A phenylalanine on a loop, with a proline next to it and a leucine nearby, marked this site on an SSI family serine proteinase inhibitor from Streptomyces. Around these nonpolar residues lay serines, glutamates and arginines. The binder was a helical miniprotein of 67 residues.

Target sequence: MTRRFRRLARTPLLVPVLAALTLAAAAPSPPQSQETRPLGRFRLSLHEGPSPSGRVLARAVLNCFPSDGSTHPHPAQACEVLSRARGDFAALRPHNRPCPMVSRPVTAVAEGTWRGEPRGFAHTYANRCAAETGTARVFALAPSRGRGAG

Starting binder sequence: QPASPRDFEFDDGIEDFQLEAASLQLGGSVSRETIKRVYRELKRQRPRFKDRDALLEALIAALRAQQ

Predicted complex (target, then binder):
Amino acid sequence: MTRRFRRLARTPLLVPVLAALTLAAAAPSPPQSQETRPLGRFRLSLHEGPSPSGRVLARAVLNCFPSDGSTHPHPAQACEVLSRARGDFAALRPHNRPCPMVSRPVTAVAEGTWRGEPRGFAHTYANRCAAETGTARVFALAPSRGRGAG
Amino acid sequence: QPASPRDFEFDDGIEDFQLEAASLQLGGSVSRETIKRVYRELKRQRPRFKDRDALLEALIAALRAQQ
């Protein structure tokens, strides 16, 4: 006489179903989607003298949209100015501010990308004030020290 | 959150660089049309932002909330 208790078949069947569901969920999920992907990214530097090979006076990283990870003193403002110039440093509109008439040349250098395209810039200014003013303060790379060109 | 007195009102139309920046942050997983629609909705709800970074951050957050 086949008297099988019906309770023995119920417990094992639930475990395999749950295991199958976890197989589909285990694949992907490297959650490092938090990394920043800026629309523009530049290394900026100011060099003493009329050449990009002069002594480095200041450096900054400028990330744009978003500005996270920037070392520029005012990255959101610099990025807004640069976006109006479509990432072209040569197209930046100078501020209309007077600078001392001191000849202490500096060379502003930018290397990076804008919207996936390589961008480079190098330009020699009469002094650091002119570099800052001439680039709408995109090359204002250090906090103001309250000094005129000396 | 309410805008400060120094906040700026940006145009209702999204600029090309804003659209591309948002698309890049989402890995291209969101259509151009969806970004434009969410931008207009965001601007209707919050018309002023401190700067373009704040606007982009809010746009990305709104787009992620729809995924």
């Amino acid at each position: 006489m086949t008297r099988r208790f019906r309770r023995l078949a119920r417990t094992p069947l639930l475990v395999p179903v749950l295991a199958a569901l976890t197989l589909a969920a285990a694949a992907p999920s490297p959650p490092q989607s938090q990394e920043t992907r800026p629309l523009g990214r530049f290394r900026l530097s100011l060099h003493e003298g009329p050449s990009p090979s002069g002594r480095v006076l200041a450096r900054a990283v400028l990330n744009c949209f978003p500005s996270d990870g920037s070392t520029h003193p005012h990255p959101a403002q610099a990025c807004e100015v640069l976006s109006r110039a479509r990432g072209d440093f040569a197209a930046l509109r100078p501020h209309n501010r007077p600078c001392p008439m001191v000849s202490r040349p500096v060379t502003a250098v930018a290397e990076g990308t804008w919207r996936g395209e390589p961008r480079g810039f190098a330009h020699t200014y009469a002094n650091r004030c002119a570099a800052e003013t001439g680039t709408a303060r995109v090359f204002a790379l250090a906090p103001s020290r309250g000094r005129g060109a000396g | 959150q309410p805008a400060s007195p120094r906040d700026f009102e940006f145009d209702d139309g999204i600029e090309d660089f804003q659209l591309e920046a948002a698309s890049l942050q989402l890995g291209g997983s969101v259509s151009r049309e969806t970004i434009k629609r969410v931008y207009r909705e965001l601007k209707r709800q919050r018309p002023r932002f401190k700067d373009r970074d704040a606007l982009l951050e809010a746009l990305i957050a709104a787009l992620r909330a729809q995924q």

All structures and binding outcomes described here were predicted by computer, and none was measured.

In the starting design, the binder's first helix laid Phe17, Glu20, Ala21 and Leu24 against target Leu39. Binder Glu20 also formed a salt bridge with target Arg115, and binder Gln25 hydrogen-bonded to the backbone of target Arg37. From the binder's third helix, Arg52 paired with target Glu80, Asp53 hydrogen-bonded to target Ser67, and Leu56 rested on target Phe65 and Pro66. Each mutant was made from, and compared with, the best design so far, called the baseline.

In the model, A21L rendered the binder less sticky toward the target. Binder Ala21 had pointed its methyl group from the first helix toward target Leu39, and with leucine there the binder could not be placed reliably. A larger nonpolar side chain can bury more surface, but only where it has room, and this part of the helix probably lay too close to the target.

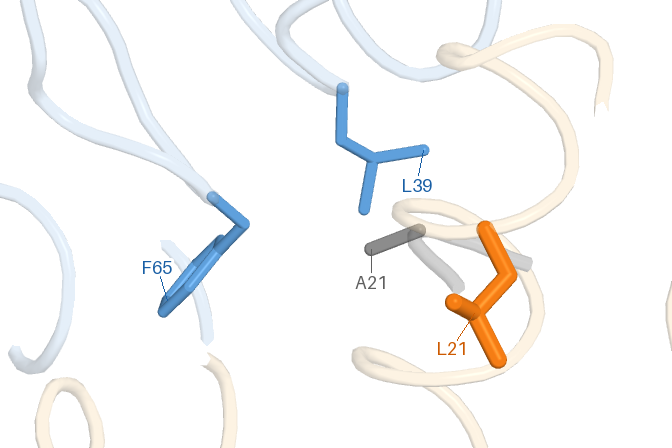
A21L is laid onto the baseline pose near target Leu39 and Phe65, with the old side chain in gray, the new one in orange and the target's residues in blue. In every panel, a dashed line is a polar contact in that particular model; the description keeps to bonds found in a majority of the models.

F17H seemed to diminish predicted affinity. Binder Phe17, a turn earlier on the same helix, had touched target Leu39, Phe65 and Ser83, whereas the mutant yielded no trustworthy arrangement. Histidine keeps a flat ring but adds polar nitrogens, which may have lacked hydrogen-bond partners in these largely greasy surroundings.

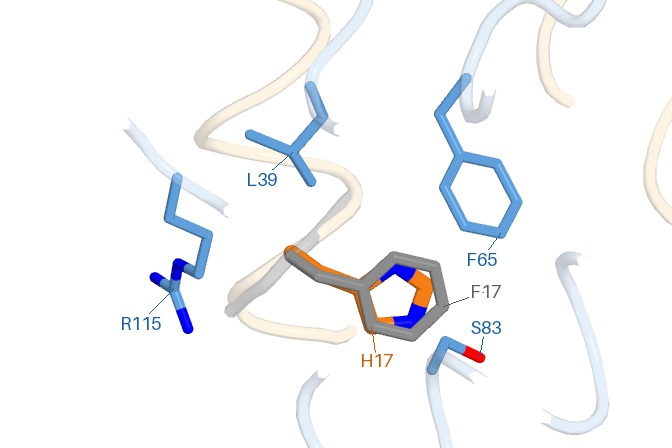
F17H is laid onto the baseline pose beside target Leu39, Phe65, Ser83 and Arg115.

After F10Y, the computed affinity for the target was about the same. Binder Phe10 sat in a loop and only grazed target Glu80, so an added hydroxyl presumably had little to gain or disturb. The mutant's placement was uncertain, however, and the starting design remained the baseline.

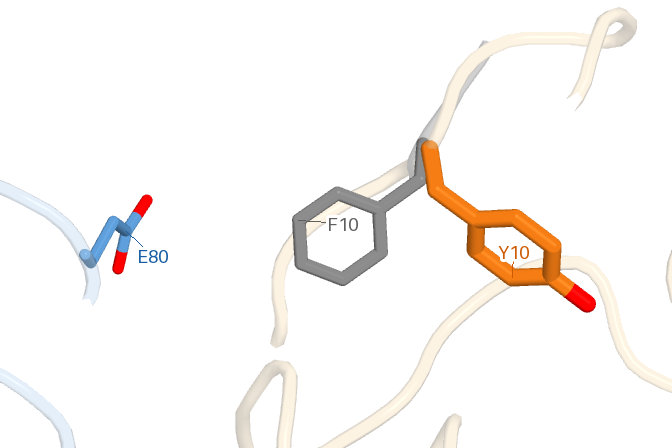
F10Y is shown with target Glu80.

I14V made the binder stickier in the prediction and became the new baseline. Binder Ile14, in the first helix, had made no consistent contact, but the valine lay against target Ser83 and Arg84. The binder shifted on the target, and its Phe17 now also reached target Arg86, Trp114 and Arg115. Valine is branched and nonpolar like isoleucine but one carbon smaller, so the benefit may have come from letting the whole helix settle differently.

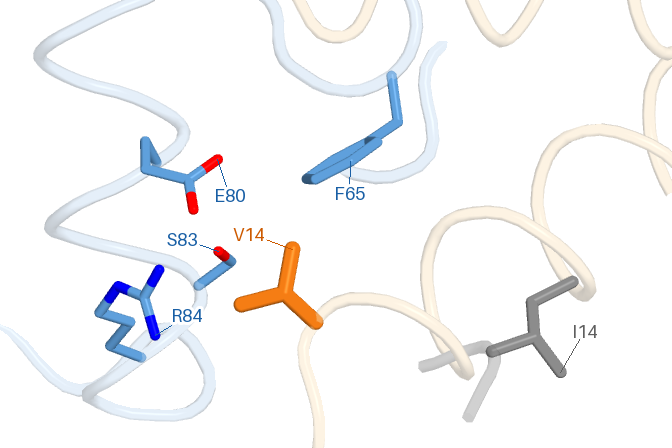
I14V is shown with the old binder laid onto the new pose, near target Phe65, Glu80, Ser83 and Arg84.

V14N appeared to cut predicted affinity sharply. The valine's packing against target Ser83 and Arg84 gave way to a complex that could not be modelled with confidence. Asparagine is not much larger than valine, but its amide is costly to remove from water, which suggested that binder position 14 needed nonpolar character as well as modest size.

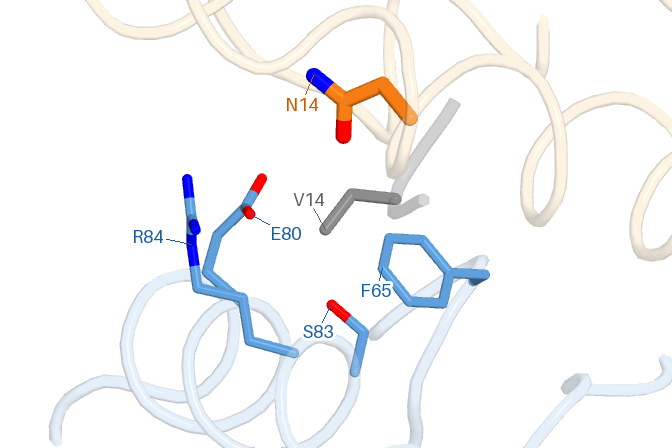
V14N is shown among target Phe65, Glu80, Ser83 and Arg84.

After L56A, the expected affinity was far lower. Binder Leu56 had extended from the third helix to cover target Phe65 and Pro66, and the alanine mutant had no dependable binding position. A lone methyl group was probably too short to reach those rings, leaving a hydrophobic patch uncovered.

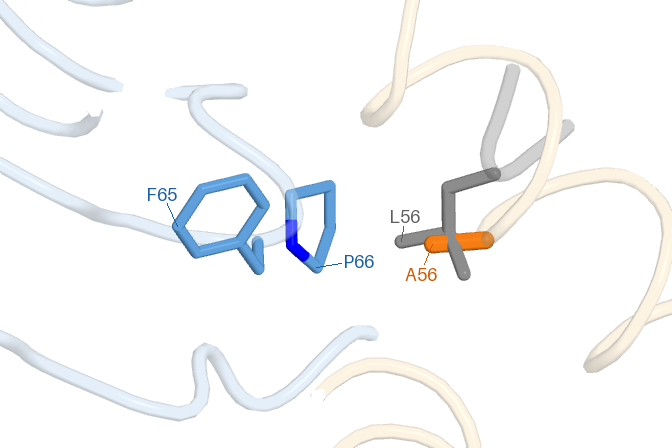
L56A is shown against target Phe65 and Pro66.

As modelled, R52S rendered the binder far stickier, and it was carried forward with I14V. Binder Arg52 had leaned on target Phe65 and formed a salt bridge with target Glu80. The serine instead sat against Glu80 and hydrogen-bonded to it through both its hydroxyl and its backbone, while binder Val14 lost its contact with target Ser83.

An exposed salt bridge is often worth less than it looks, because water competes for the charges and a long side chain must give up its freedom of movement. Serine plausibly let the start of the third helix hold the carboxylate more closely and at less cost.

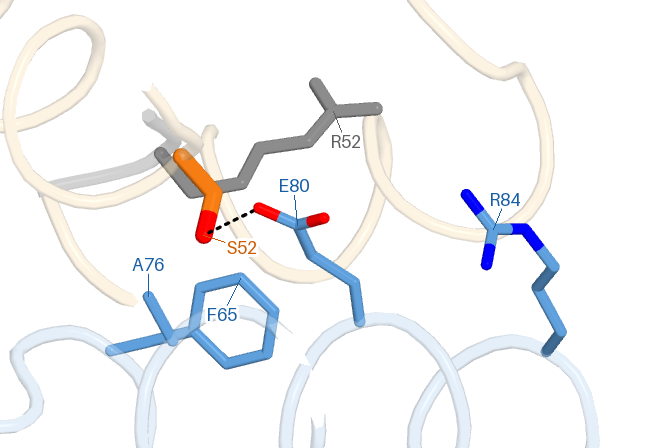
R52S is shown with target Phe65, Ala76, Glu80 and Arg84.

A21P+D53N seemed to diminish computed affinity greatly. In the baseline, binder Ala21 now touched target Phe65, and binder Asp53 hydrogen-bonded to the side chain and backbone of target Ser67. No reliable pose emerged for the mutant. Proline lacks the backbone hydrogen that a helix needs and may have kinked the first helix, while asparagine removed the charge and an acceptor oxygen from position 53. Either change could have caused the loss.

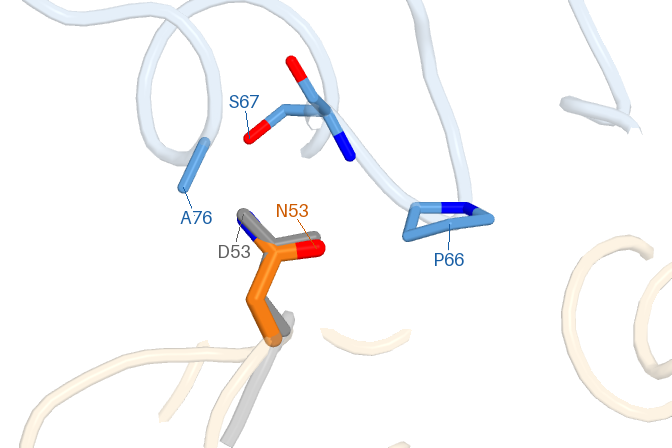
D53N is laid onto the baseline pose near target Pro66, Ser67 and Ala76.

After F17T, the predicted affinity was essentially unchanged, and phenylalanine stayed in the baseline. The threonine still touched target Leu39, Phe65, Ser83 and Trp114, but no longer reached Arg86 or Arg115. Its hydroxyl hydrogen-bonded to target Ser83, as did the backbone of binder Gly13, and binder Asp16 gained a salt bridge with target Arg115. These polar gains may have offset the lost packing, and an aromatic ring was apparently not required here.

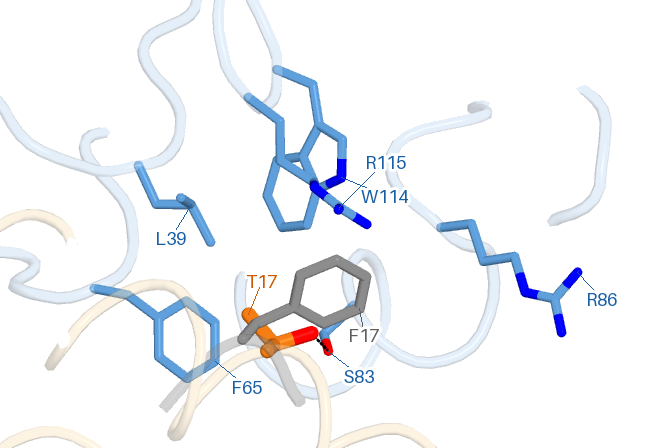
F17T is shown among target Leu39, Phe65, Ser83, Arg86, Trp114 and Arg115.

F17W left the modelled binder much less sticky. Tryptophan kept the contacts with target Phe65 and Ser83 but lost those with Leu39, Arg86, Trp114 and Arg115. Binder Val14 and Gln18 also came away from target Phe65, although binder Ser52 gained contact with it. The rigid double ring was probably too bulky for the space that phenylalanine had occupied, and so disturbed its neighbours along the helix.

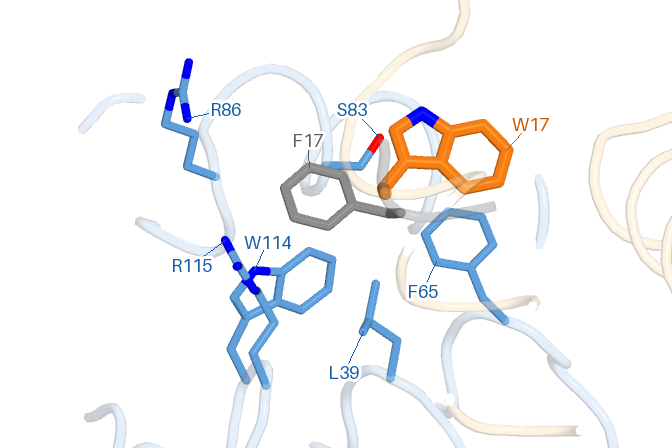
F17W is shown among target Leu39, Phe65, Ser83, Arg86, Trp114 and Arg115.

D51R+D53S appeared to weaken predicted binding severely. Binder Asp51, in the loop before the third helix, had rested on target Ala76, and binder Asp53 had held target Ser67. The mutant's position was too uncertain to reveal new contacts. Serine may have been too short to keep the aspartate's hydrogen bonds, and arginine brought both bulk and a reversed charge. This mutant shared the loss of Asp53 with A21P+D53N, which cast suspicion on that position without isolating it.

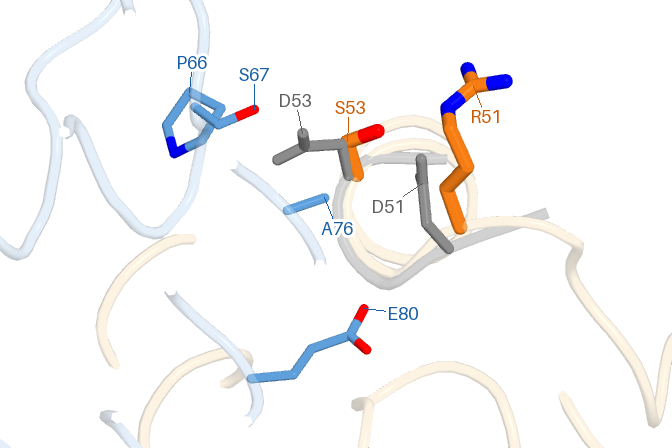
D51R+D53S is laid onto the baseline pose beside target Pro66, Ser67, Ala76 and Glu80.

After L56I, the computed affinity was lower. Isoleucine still met target Phe65 but, unlike leucine, missed Pro66. Binder Asp53 now touched that proline and came near target Asp68, a like charge. Binder Ser52 traded its packing on target Glu80 for Phe65, and binder Phe17 lost target Arg86. Since the two isomers are equal in size and similarly greasy, shape was the likely cause: leucine branches farther from the backbone and also suits a helix better.

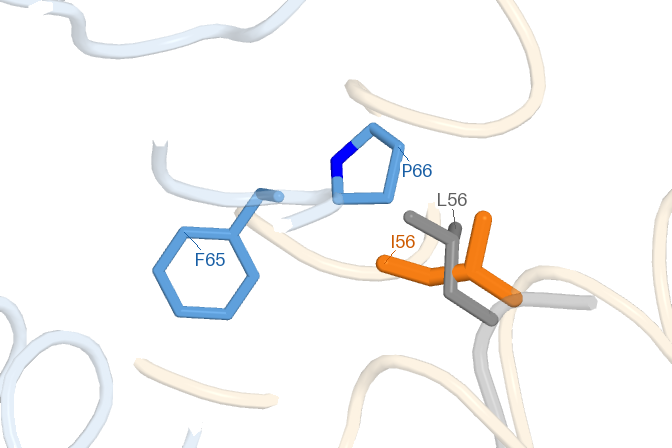
L56I is shown against target Phe65 and Pro66.

In the prediction, F17M+A21S rendered the binder stickier, and both changes entered the baseline. Methionine kept phenylalanine's contacts with target Leu39, Phe65, Trp114 and Arg115, while giving up Ser83 and Arg86. Where binder Ala21 had touched only target Phe65, serine also reached Leu39 and hydrogen-bonded to the Phe65 backbone. Elsewhere, binder Asp16 paired with target Arg115, and binder Ser52 met target Phe65. In exchange, binder Glu20 stopped packing against Arg115, and binder Leu24 and Gln25 let go of target Arg37.

A flexible, nonpolar methionine can follow an uneven surface, and serine adds a hydrogen bond with little extra bulk. Both were plausible contributors, but neither was tried alone.

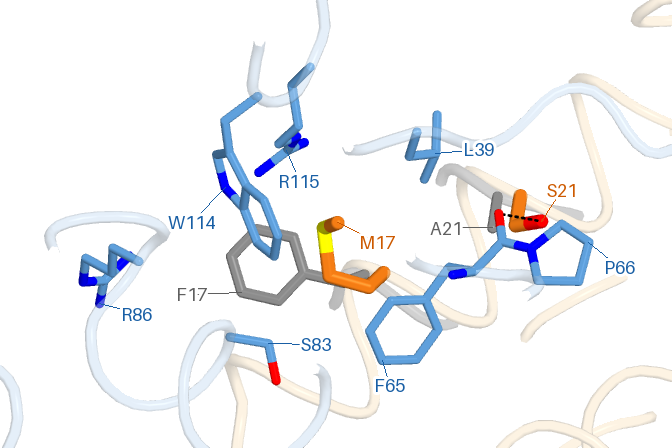
F17M+A21S is shown with target Leu39, Phe65, Pro66, Ser83, Arg86, Trp114 and Arg115.

D11E seemed to leave predicted affinity intact and was not kept. Binder Asp11, in a loop, had formed a salt bridge with target Arg84, and glutamate did the same, suggesting that the loop could accommodate either length of acid. The bridge from binder Asp16 to target Arg115 disappeared at no evident cost.

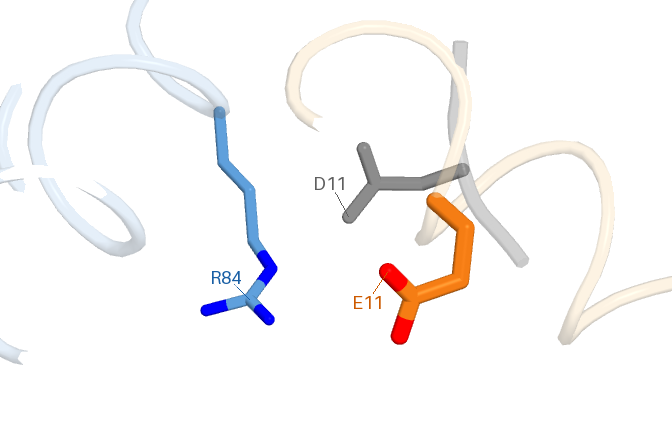
D11E is shown with target Arg84.

After Q18W, the expected affinity was much lower. Binder Gln18, in the first helix, had lain against target Phe65, and tryptophan did too. Binder Phe8 gained contact with target Glu80, and binder Asp16 lost its bridge to target Arg115, a loss that had been tolerated in D11E. The contacts therefore did not explain so large a drop, although crowding near Phe65 was one possibility.

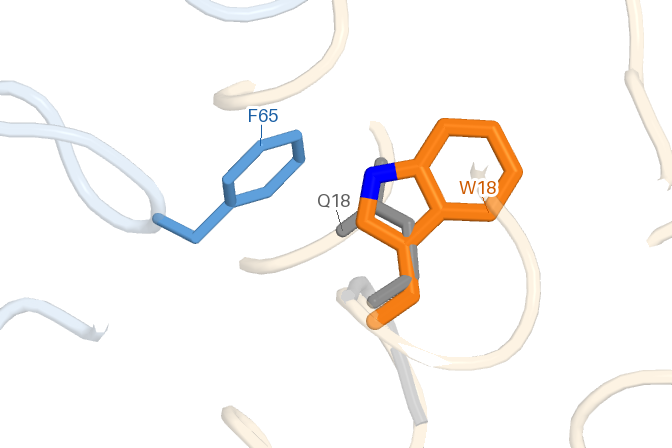
Q18W is shown beside target Phe65.

D51S made the modelled binder neither appreciably more nor less sticky, so the baseline stood. Binder Asp51 had rested on target Ala76, whereas serine only brushed Ala76 and Glu80. Binder Phe8 gained target Glu80, and binder Leu24 and Gln25 recovered target Arg37, while binder Asp16 and Ser52 lost target Arg115 and Phe65, respectively. These exchanges may have cancelled out, and an acid at position 51 appeared dispensable.

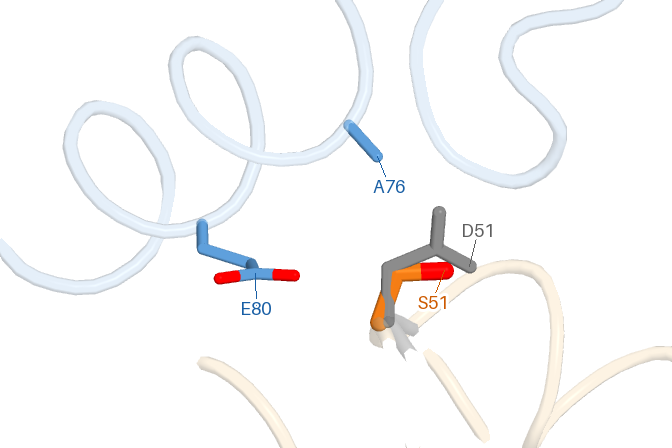
D51S is shown with target Ala76 and Glu80.

The best design overall carried I14V+F17M+A21S+R52S. Its predicted binding was far better than that of the starting design, and its interface was modelled with confidence.

Final binder sequence: QPASPRDFEFDDGVEDMQLESASLQLGGSVSRETIKRVYRELKRQRPRFKDSDALLEALIAALRAQQ

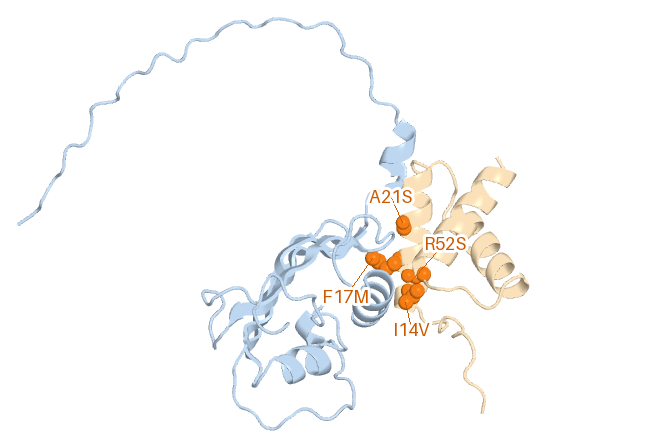
The whole final complex is shown with the target in pale blue, the binder in pale orange and the side chains changed by I14V+F17M+A21S+R52S as orange spheres.

Taken together, the predictions favored a binder that surrounded target Phe65 and its nonpolar neighbours with small or medium side chains. On the binder's first helix, that meant a compact, nonpolar valine at 14, and methionine at 17 combined with serine at 21, the former reaching target Leu39 and Trp114 and the latter bonding to the Phe65 backbone. On the third helix, it meant serine at 52 to hydrogen-bond with target Glu80, and leucine at 56 to cover both Phe65 and Pro66. Binder Asp53 looked worth keeping for its bonds to target Ser67, though it was never changed alone. Around this core, binder Asp11 paired with target Arg84, and binder Asp16 and Glu20 with target Arg115, while loop positions 10, 11 and 51 tolerated mild changes.

The predictions disfavored tryptophan at binder positions 17 and 18, histidine at 17, leucine at 21, asparagine at 14, and a shorter or differently branched side chain at 56. They also went against replacing Asp53 together with either a proline at 21 or an arginine at 51. At this site, they favored close fit and well-placed hydrogen bonds over added bulk.